The starting design was a 69-residue minibinder that sat against pyridoxamine 5'-phosphate oxidase from Streptomyces, pairing its first strand with a target strand and laying its second helix alongside.

Target: MRPERFQDWLIDTVKNTPGVSRVQSCAEAGEAKVPFGVVLTRGDREERWQITHQLADGEKHEHQEQPVSDTPFSAPAPGPDDAADVWLAGAIGAAECPEIARVERWATRPEGSSQTGLTVFHHNNSRNFVRPL

Starting design: SKRLRLLERLMNEAIKKVLKKSDDDDDDDDDIERRIIEFVQENFLGLDPGVSEIRFDKKKKKFELLAVV

Folding the sequences together gives this model.
Amino acid sequence: MRPERFQDWLIDTVKNTPGVSRVQSCAEAGEAKVPFGVVLTRGDREERWQITHQLADGEKHEHQEQPVSDTPFSAPAPGPDDAADVWLAGAIGAAECPEIARVERWATRPEGSSQTGLTVFHHNNSRNFVRPL
Amino acid sequence: SKRLRLLERLMNEAIKKVLKKSDDDDDDDDDIERRIIEFVQENFLGLDPGVSEIRFDKKKKKFELLAVV
């Protein structure tokens, strides 16, 4: 999914996940410097996410997107006490999007990570980075 | 944008240093690519949130940065 389509899909996915009281694009939330991203409210938490897209190998920005559908990444619905990255990965996996092959939480890397972001891998070999703001 | 081109250059220069530190002849291109992407993700993507898309050139081992204007 190109970043605008992924943002719109993620907003709808988060809206349909239990415990969410509000979700909007970063643009709608007044984050003028973030062209693609989501701001969500769940319980007493506000979580802001930046989206950066990596094109598939050999893909050009000017070319039409070529989505591929296959076995979706799947996960149980998230719980209200889950950390931000765990919660979002669970919301994505519970939606079972056929264009999403895998979700990696950066915190699970063998070397660890300084950030609690996600990489969303698509079946067309593109990916979206979802980074905490 | 001069800022976008500067960031792209700095990122690709830092990637060259990461590649020079690889002394393992068993590394395949996919593992090297993964390490480069993770390095960029952790060190550069937050520096300019206006960068919305990136492309990796496997032959040149370089990124191209795109921003929505």

Every structure was computed, and every effect reflects a model's assessment of the interface rather than a measurement.

The backbones of binder S52 and I54 hydrogen bonded to target H53, with I54 also reaching target L55. On the helix, binder I37, Q41 and L45 gathered around target F129, while binder E38 and E42 formed salt bridges with target R109. Each step made replacements in the template, meaning the best design so far. Residues below belong to the binder unless marked as the target's.

In step 1, V51N+I54V was predicted to come out far behind the template. I54 had rested against target Q54 and F129, while V51 grazed target T52. Valine shortens one hydrophobic side chain and asparagine makes the other polar, possibly weakening the packing, but the variant could not be placed reliably.

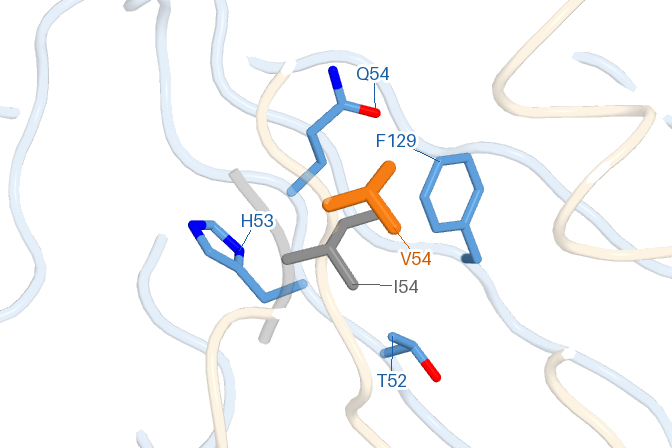
I54V overlaid on the earlier pose near target T52, H53, Q54 and F129, with the old side chain gray, the new orange and target residues blue. Here and below, any dashes link polar atoms that lie close in one sampled model; the description keeps to bonds found in a majority of the models.

In step 2, E33A+G50A+S52P+L66A was very harmful to predicted binding. No dependable pose emerged. S52 had paired with target H53, and L66 had touched target H61. Proline lacks a backbone amide hydrogen and may have disrupted strand pairing, though its effect was not isolated.

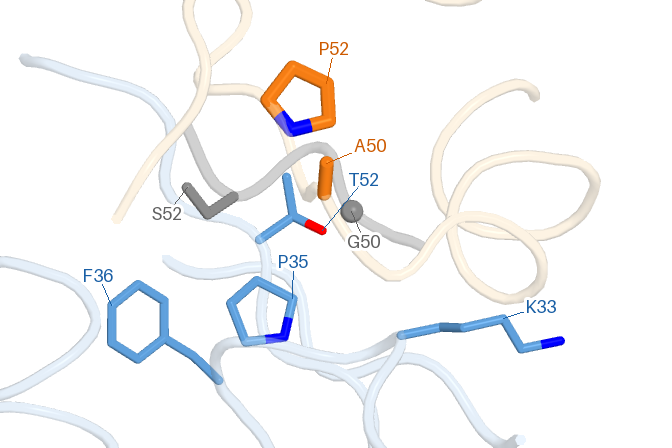
S52P+G50A overlaid on the earlier pose near target K33, P35, F36 and T52.

For I37L+E42W+P49T+F56S, the computed verdict in step 3 was strongly unfavorable. E42 had engaged target R109, S113 and Q115, a polar patch that bulky, uncharged tryptophan might suit poorly. With the variant's placement uncertain, the other replacements could equally have been responsible.

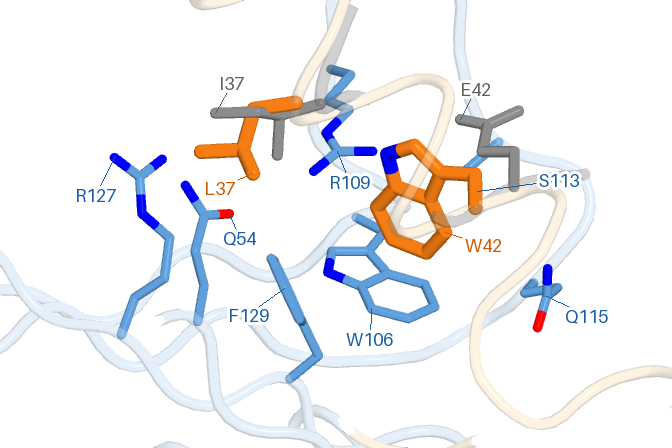
E42W+I37L overlaid on the earlier pose near target Q54, R109, S113 and F129.

Step 4 swapped in I54L+L66F, giving a much stronger predicted binder. L54 kept the backbone bonds to target H53 and L55, but its side chain shifted from target Q54 and F129 to T52. F66 met target H61 as leucine had, perhaps benefiting from a broader, aromatic face. Elsewhere, Q41, P49 and R55 gained contacts with target Q115, V34 and E59, respectively, while E42 lost its links to target R109 and Q115. Neither replacement could be credited alone, and both entered the template.

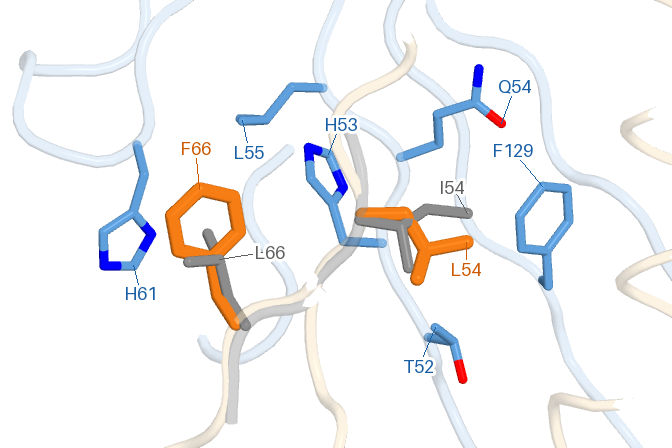
I54L+L66F beside target T52, Q54, H61 and F129.

In step 5, Q41E+G50S shifted modelled binding sharply for the worse. Q41 had lain against target W106 and F129 while hydrogen bonding to target R109, Q115 and T119. Glutamate adds charge and removes a hydrogen bond donor, a plausible cost, although no reliable pose showed it.

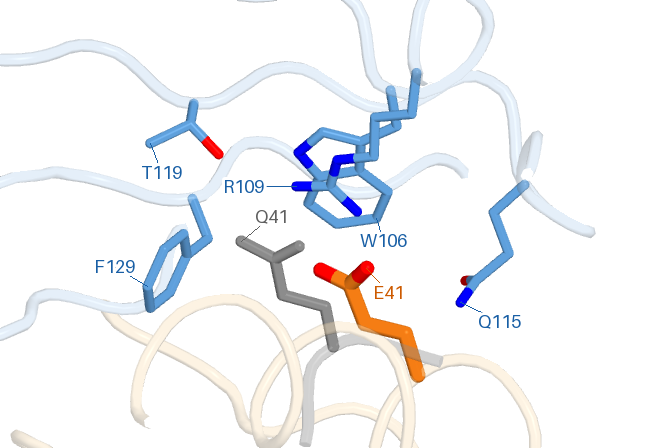
Q41E overlaid on the earlier pose near target W106, R109, T119 and F129.

In step 6, E33D+I37M+Q41Y+F63L was expected to trail the template badly. Y41 retained contact with target W106, R109 and F129 but lost the bonds to target Q115 and T119, and E42 let go of target S114. M37 added contact with target Q54, suggesting that extra packing did not offset the polar losses.

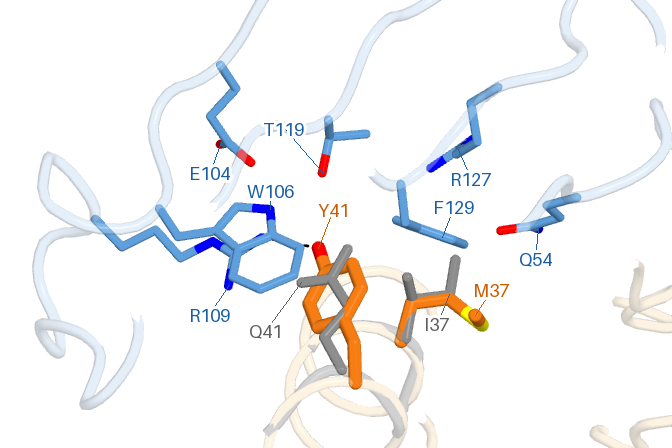
Q41Y+I37M beside target Q54, W106, R109 and F129.

Step 7, V51N+L54M+R55T+F56Q, did great harm to predicted binding. L54 had contacted target T52, and R55 target L55 and E59. Changing consecutive residues may have unsettled the pairing strand, but the new contacts could not be established.

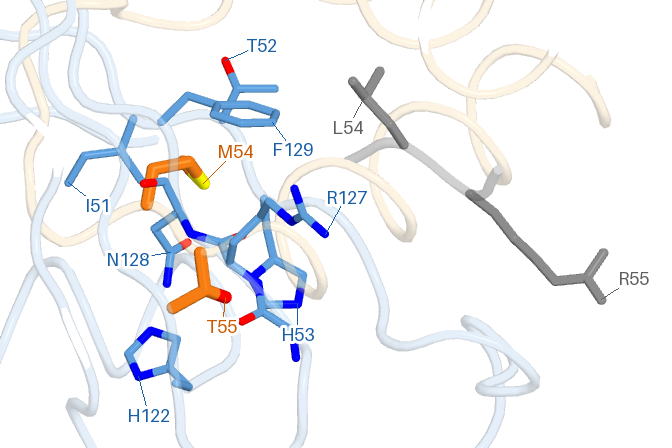
L54M+R55T overlaid on the earlier pose near target T52, H53 and F129.

For R34F+L45Q+P49W+G50E in step 8, the prediction was heavily unfavorable. L45 had nestled against target T52 and F129, and P49 against target V34. Polar glutamine may have suited that patch poorly, and the loop replacements may have altered the turn. No trustworthy pose resulted.

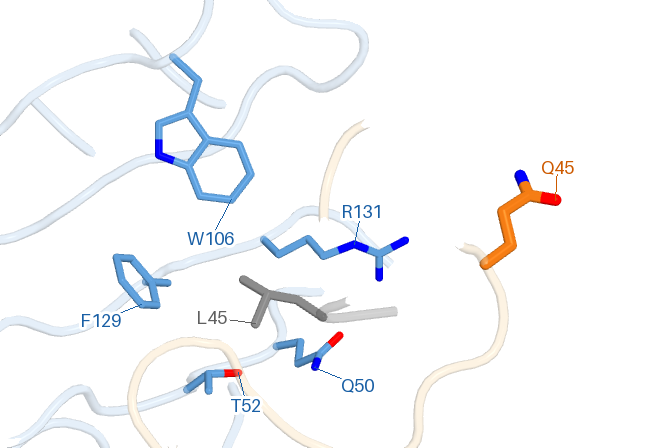
L45Q overlaid on the earlier pose near target Q50, T52 and F129.

With G50S+L54I, step 9 produced a far weaker predicted binder. G50 had made a backbone bond to target K33, and L54 had touched target T52. Serine restricts a loop more than glycine, while isoleucine merely restored the starting residue. Without a reliable pose, the size of the loss went unexplained.

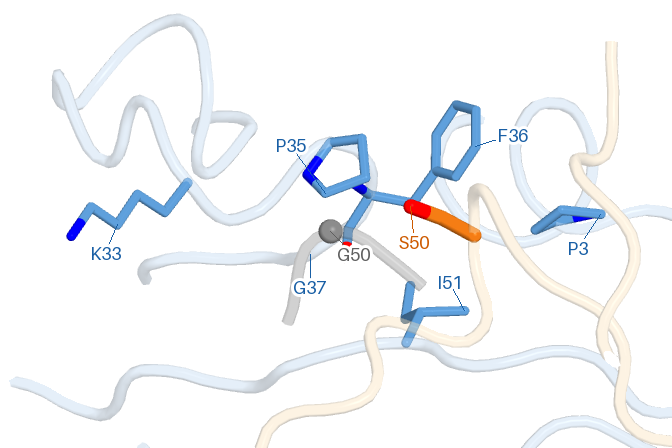
G50S overlaid on the earlier pose near target K33, P35 and F36.

In step 10, R34L+E42I+S52R+F66I moved computed binding steeply downward. Isoleucine could not reproduce the side-chain hydrogen bonds from E42 to target S113 and S114, and arginine may have crowded target F36 where S52 had fitted. Both ideas remained tentative because the placement was uncertain.

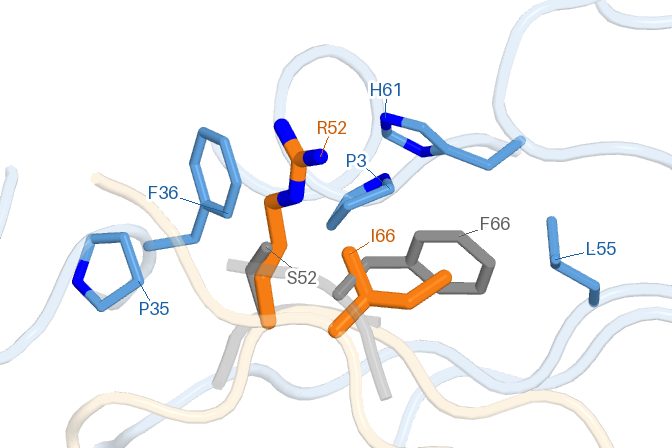
S52R+F66I beside target P35, F36, L55 and H61.

In step 11, I37M+G50S was predicted to fall far behind the template. I37 had leaned on target F129, and flexible methionine might hold that contact less firmly. The variant had no dependable pose, so the helix and loop replacements could not be disentangled.

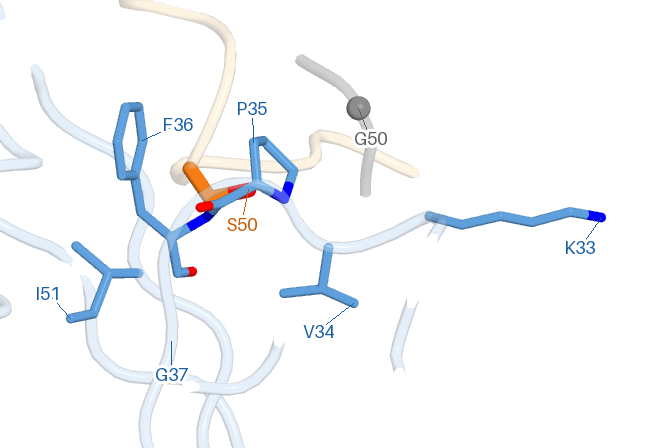
G50S overlaid on the earlier pose near target K33, V34 and P35.

Step 12, Q41E+F44L, was highly detrimental to modelled binding. E41 stayed against target W106 and F129 and formed a salt bridge with target R109, as did E42. However, their respective bonds to target Q115 and S114 disappeared. Position 44 made no lasting target contact either way, so any effect there was probably indirect. Extra salt bridges did not guarantee a better prediction.

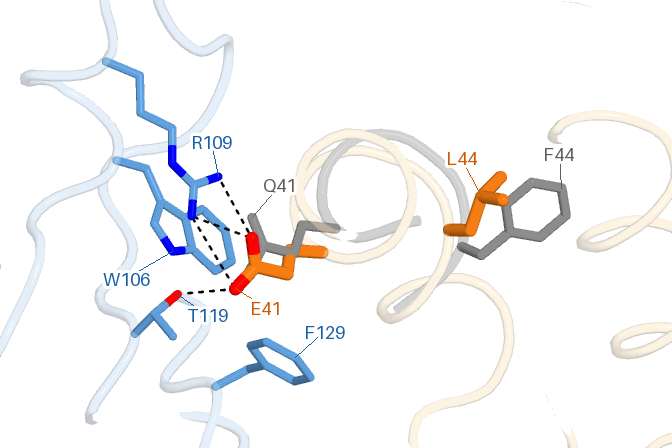
Q41E+F44L beside target W106, R109, T119 and F129.

For L45H+P49Y+V51Q+F63K, the computed verdict in step 13 was deeply unfavorable. L45 had offered target F129 a nonpolar partner, which histidine might imitate poorly. F63 had only brushed the target, but lysine there could have disturbed the binder's fold. The new contacts remained unresolved.

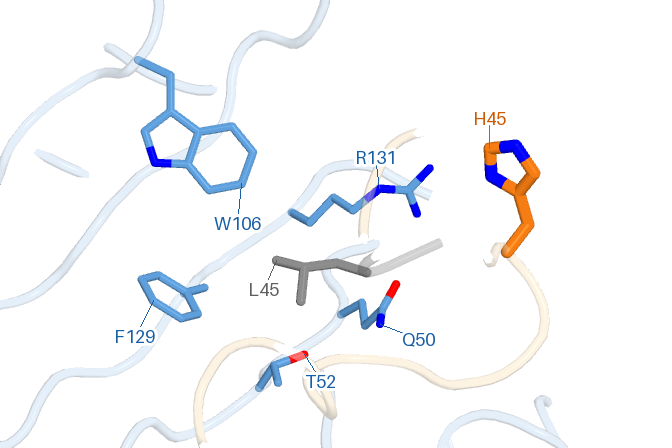
L45H overlaid on the earlier pose near target Q50, T52 and F129.

Step 14 introduced I37T+Q41F+G50V+S52G, leaving a much weaker predicted binder. Threonine offered target F129 less hydrophobic surface, phenylalanine lacked the hydrogen bonding amide of Q41, and glycine removed the side chain beside target F36. Any of these might have mattered, and no convincing pose emerged.

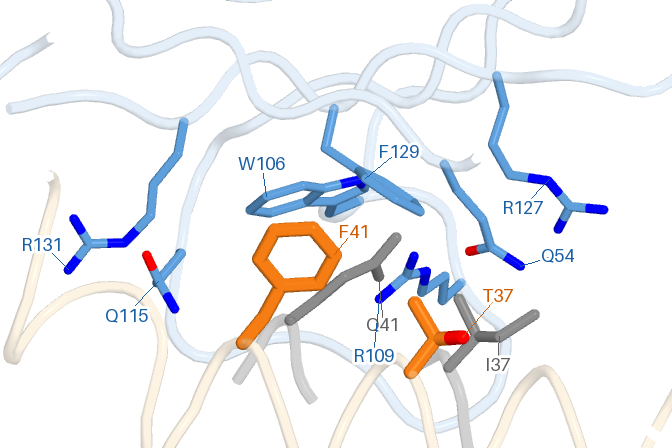
Q41F+I37T beside target Q54, W106, R109 and F129.

In step 15, E33Q+E38D+E53I+K58N greatly reduced expected binding. E53 had hydrogen bonded to target H61, while E38 and K58 formed salt bridges with target R109 and D57. Shortening or removing these charged groups plausibly weakened the links, though the variant's position was unclear.

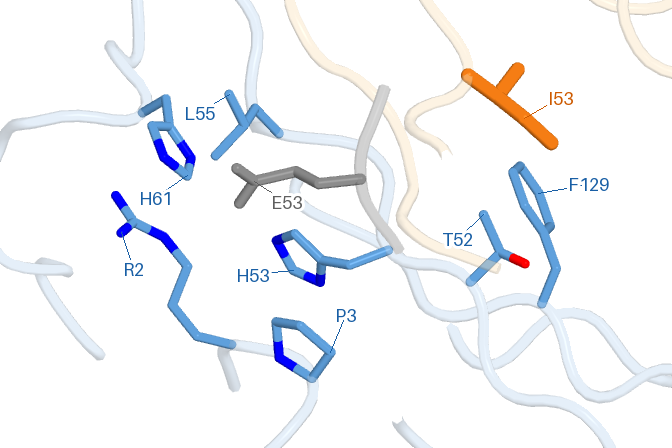
E53I overlaid on the earlier pose near target H53, L55 and H61.

In step 16, S52M+R55Q came out far below the template in predicted binding. Methionine may have been too large beside target F36, and glutamine too short to reach the backbone of target E59 as R55 had. No reliable pose distinguished these possibilities.

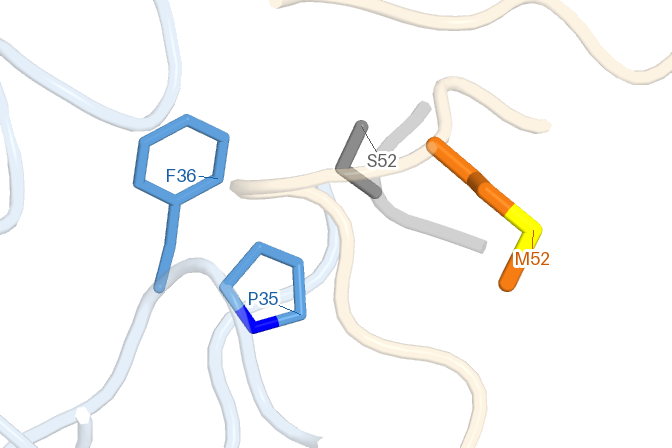
S52M overlaid on the earlier pose near target P35 and F36.

Step 17, E38L+E42I+E53D+V68E, severely hurt computed binding. L38 touched target R109 without a salt bridge, I42 lost the bonds to target S113 and S114, and E68 lost contact with target P35. D53 hydrogen bonded to both target H53 and H61, apparently too little compensation.

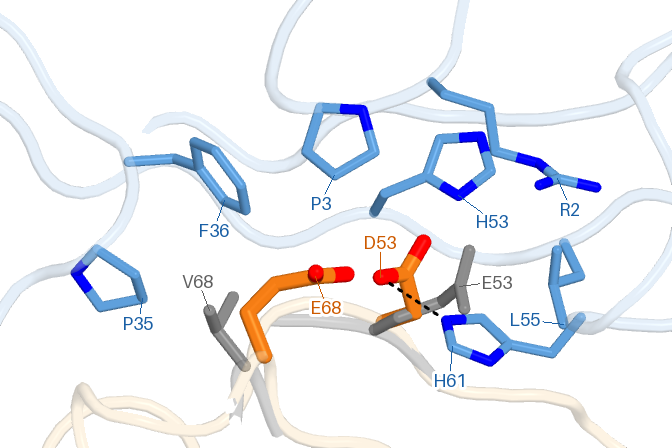
E53D+V68E beside target P35, F36, H53 and H61.

For E42D+L54V in step 18, the predicted verdict was plainly unfavorable. D42 still bonded to target S113 but no longer to S114. V54 preserved the strand pairing while trading target T52 for Q54. Both side chains were shorter, suggesting that reach mattered.

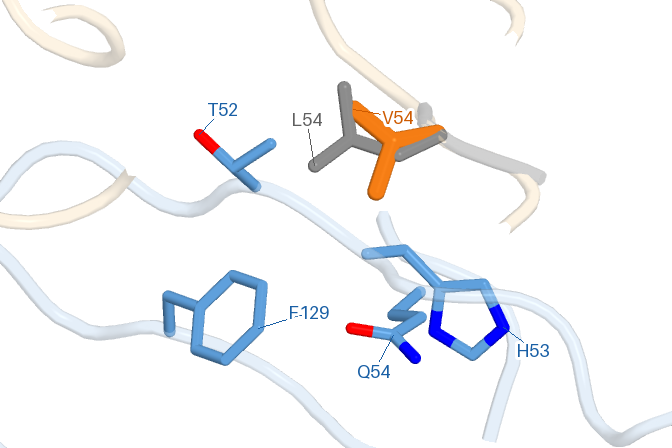
L54V beside target T52, H53, Q54 and F129.

Step 19 swapped in E33N+G50S+L54I+V68S and gave a stronger predicted binder, which became the template. S50 kept the backbone bond to target K33, and I54 moved from target T52 to Q54. S68 retained target P35 but left F36, and N33 made no persistent contact. E42 took over the bond to target Q115 from Q41, which also lost target T119. Because G50S+L54I had fared badly in step 9, E33N+V68S made the difference in that background, although the contacts did not explain why.

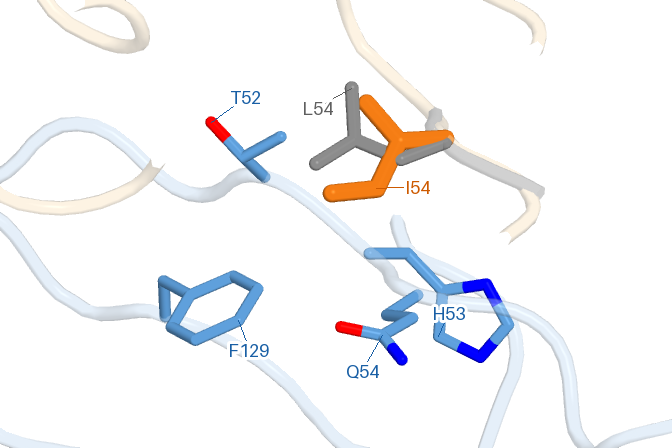
L54I beside target T52, H53, Q54 and F129.

That design was the best overall, with a confidently modelled interface and predicted binding far better than at the start. Position 54 had returned to isoleucine, leaving E33N+G50S+L66F+V68S as the net change.

Final design: SKRLRLLERLMNEAIKKVLKKSDDDDDDDDDINRRIIEFVQENFLGLDPSVSEIRFDKKKKKFELFASV

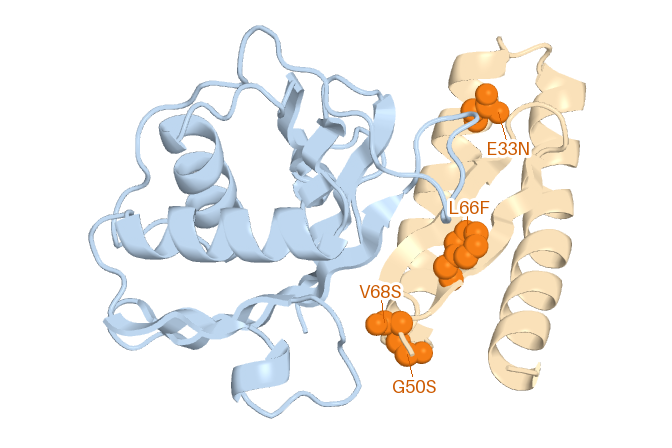
The whole final complex, with the target pale blue, the binder pale orange and side chains that differ from the start as orange spheres.

The predictions favored a binder strand paired with target H53 and L55, carrying a small serine at 52, glutamate at 53 near target H61, isoleucine or leucine at 54, and arginine at 55 reaching target E59. On the helix, they favored hydrophobic I37 and L45 around target F129, neutral Q41 beside target W106, and long, acidic E38 and E42 facing target R109 and the neighboring serines. P49 against target V34, F66 against target H61 and S68 against target P35 completed the interface, while serine at 50 succeeded only alongside N33, I54 and S68.

The predictions disfavored designs with proline, glycine or bulk at 52, polar residues at 45, acidic or aromatic residues at 41, and shortened or hydrophobic residues at 38 and 42. Because replacements always came in groups, these preferences remain inferences from combinations.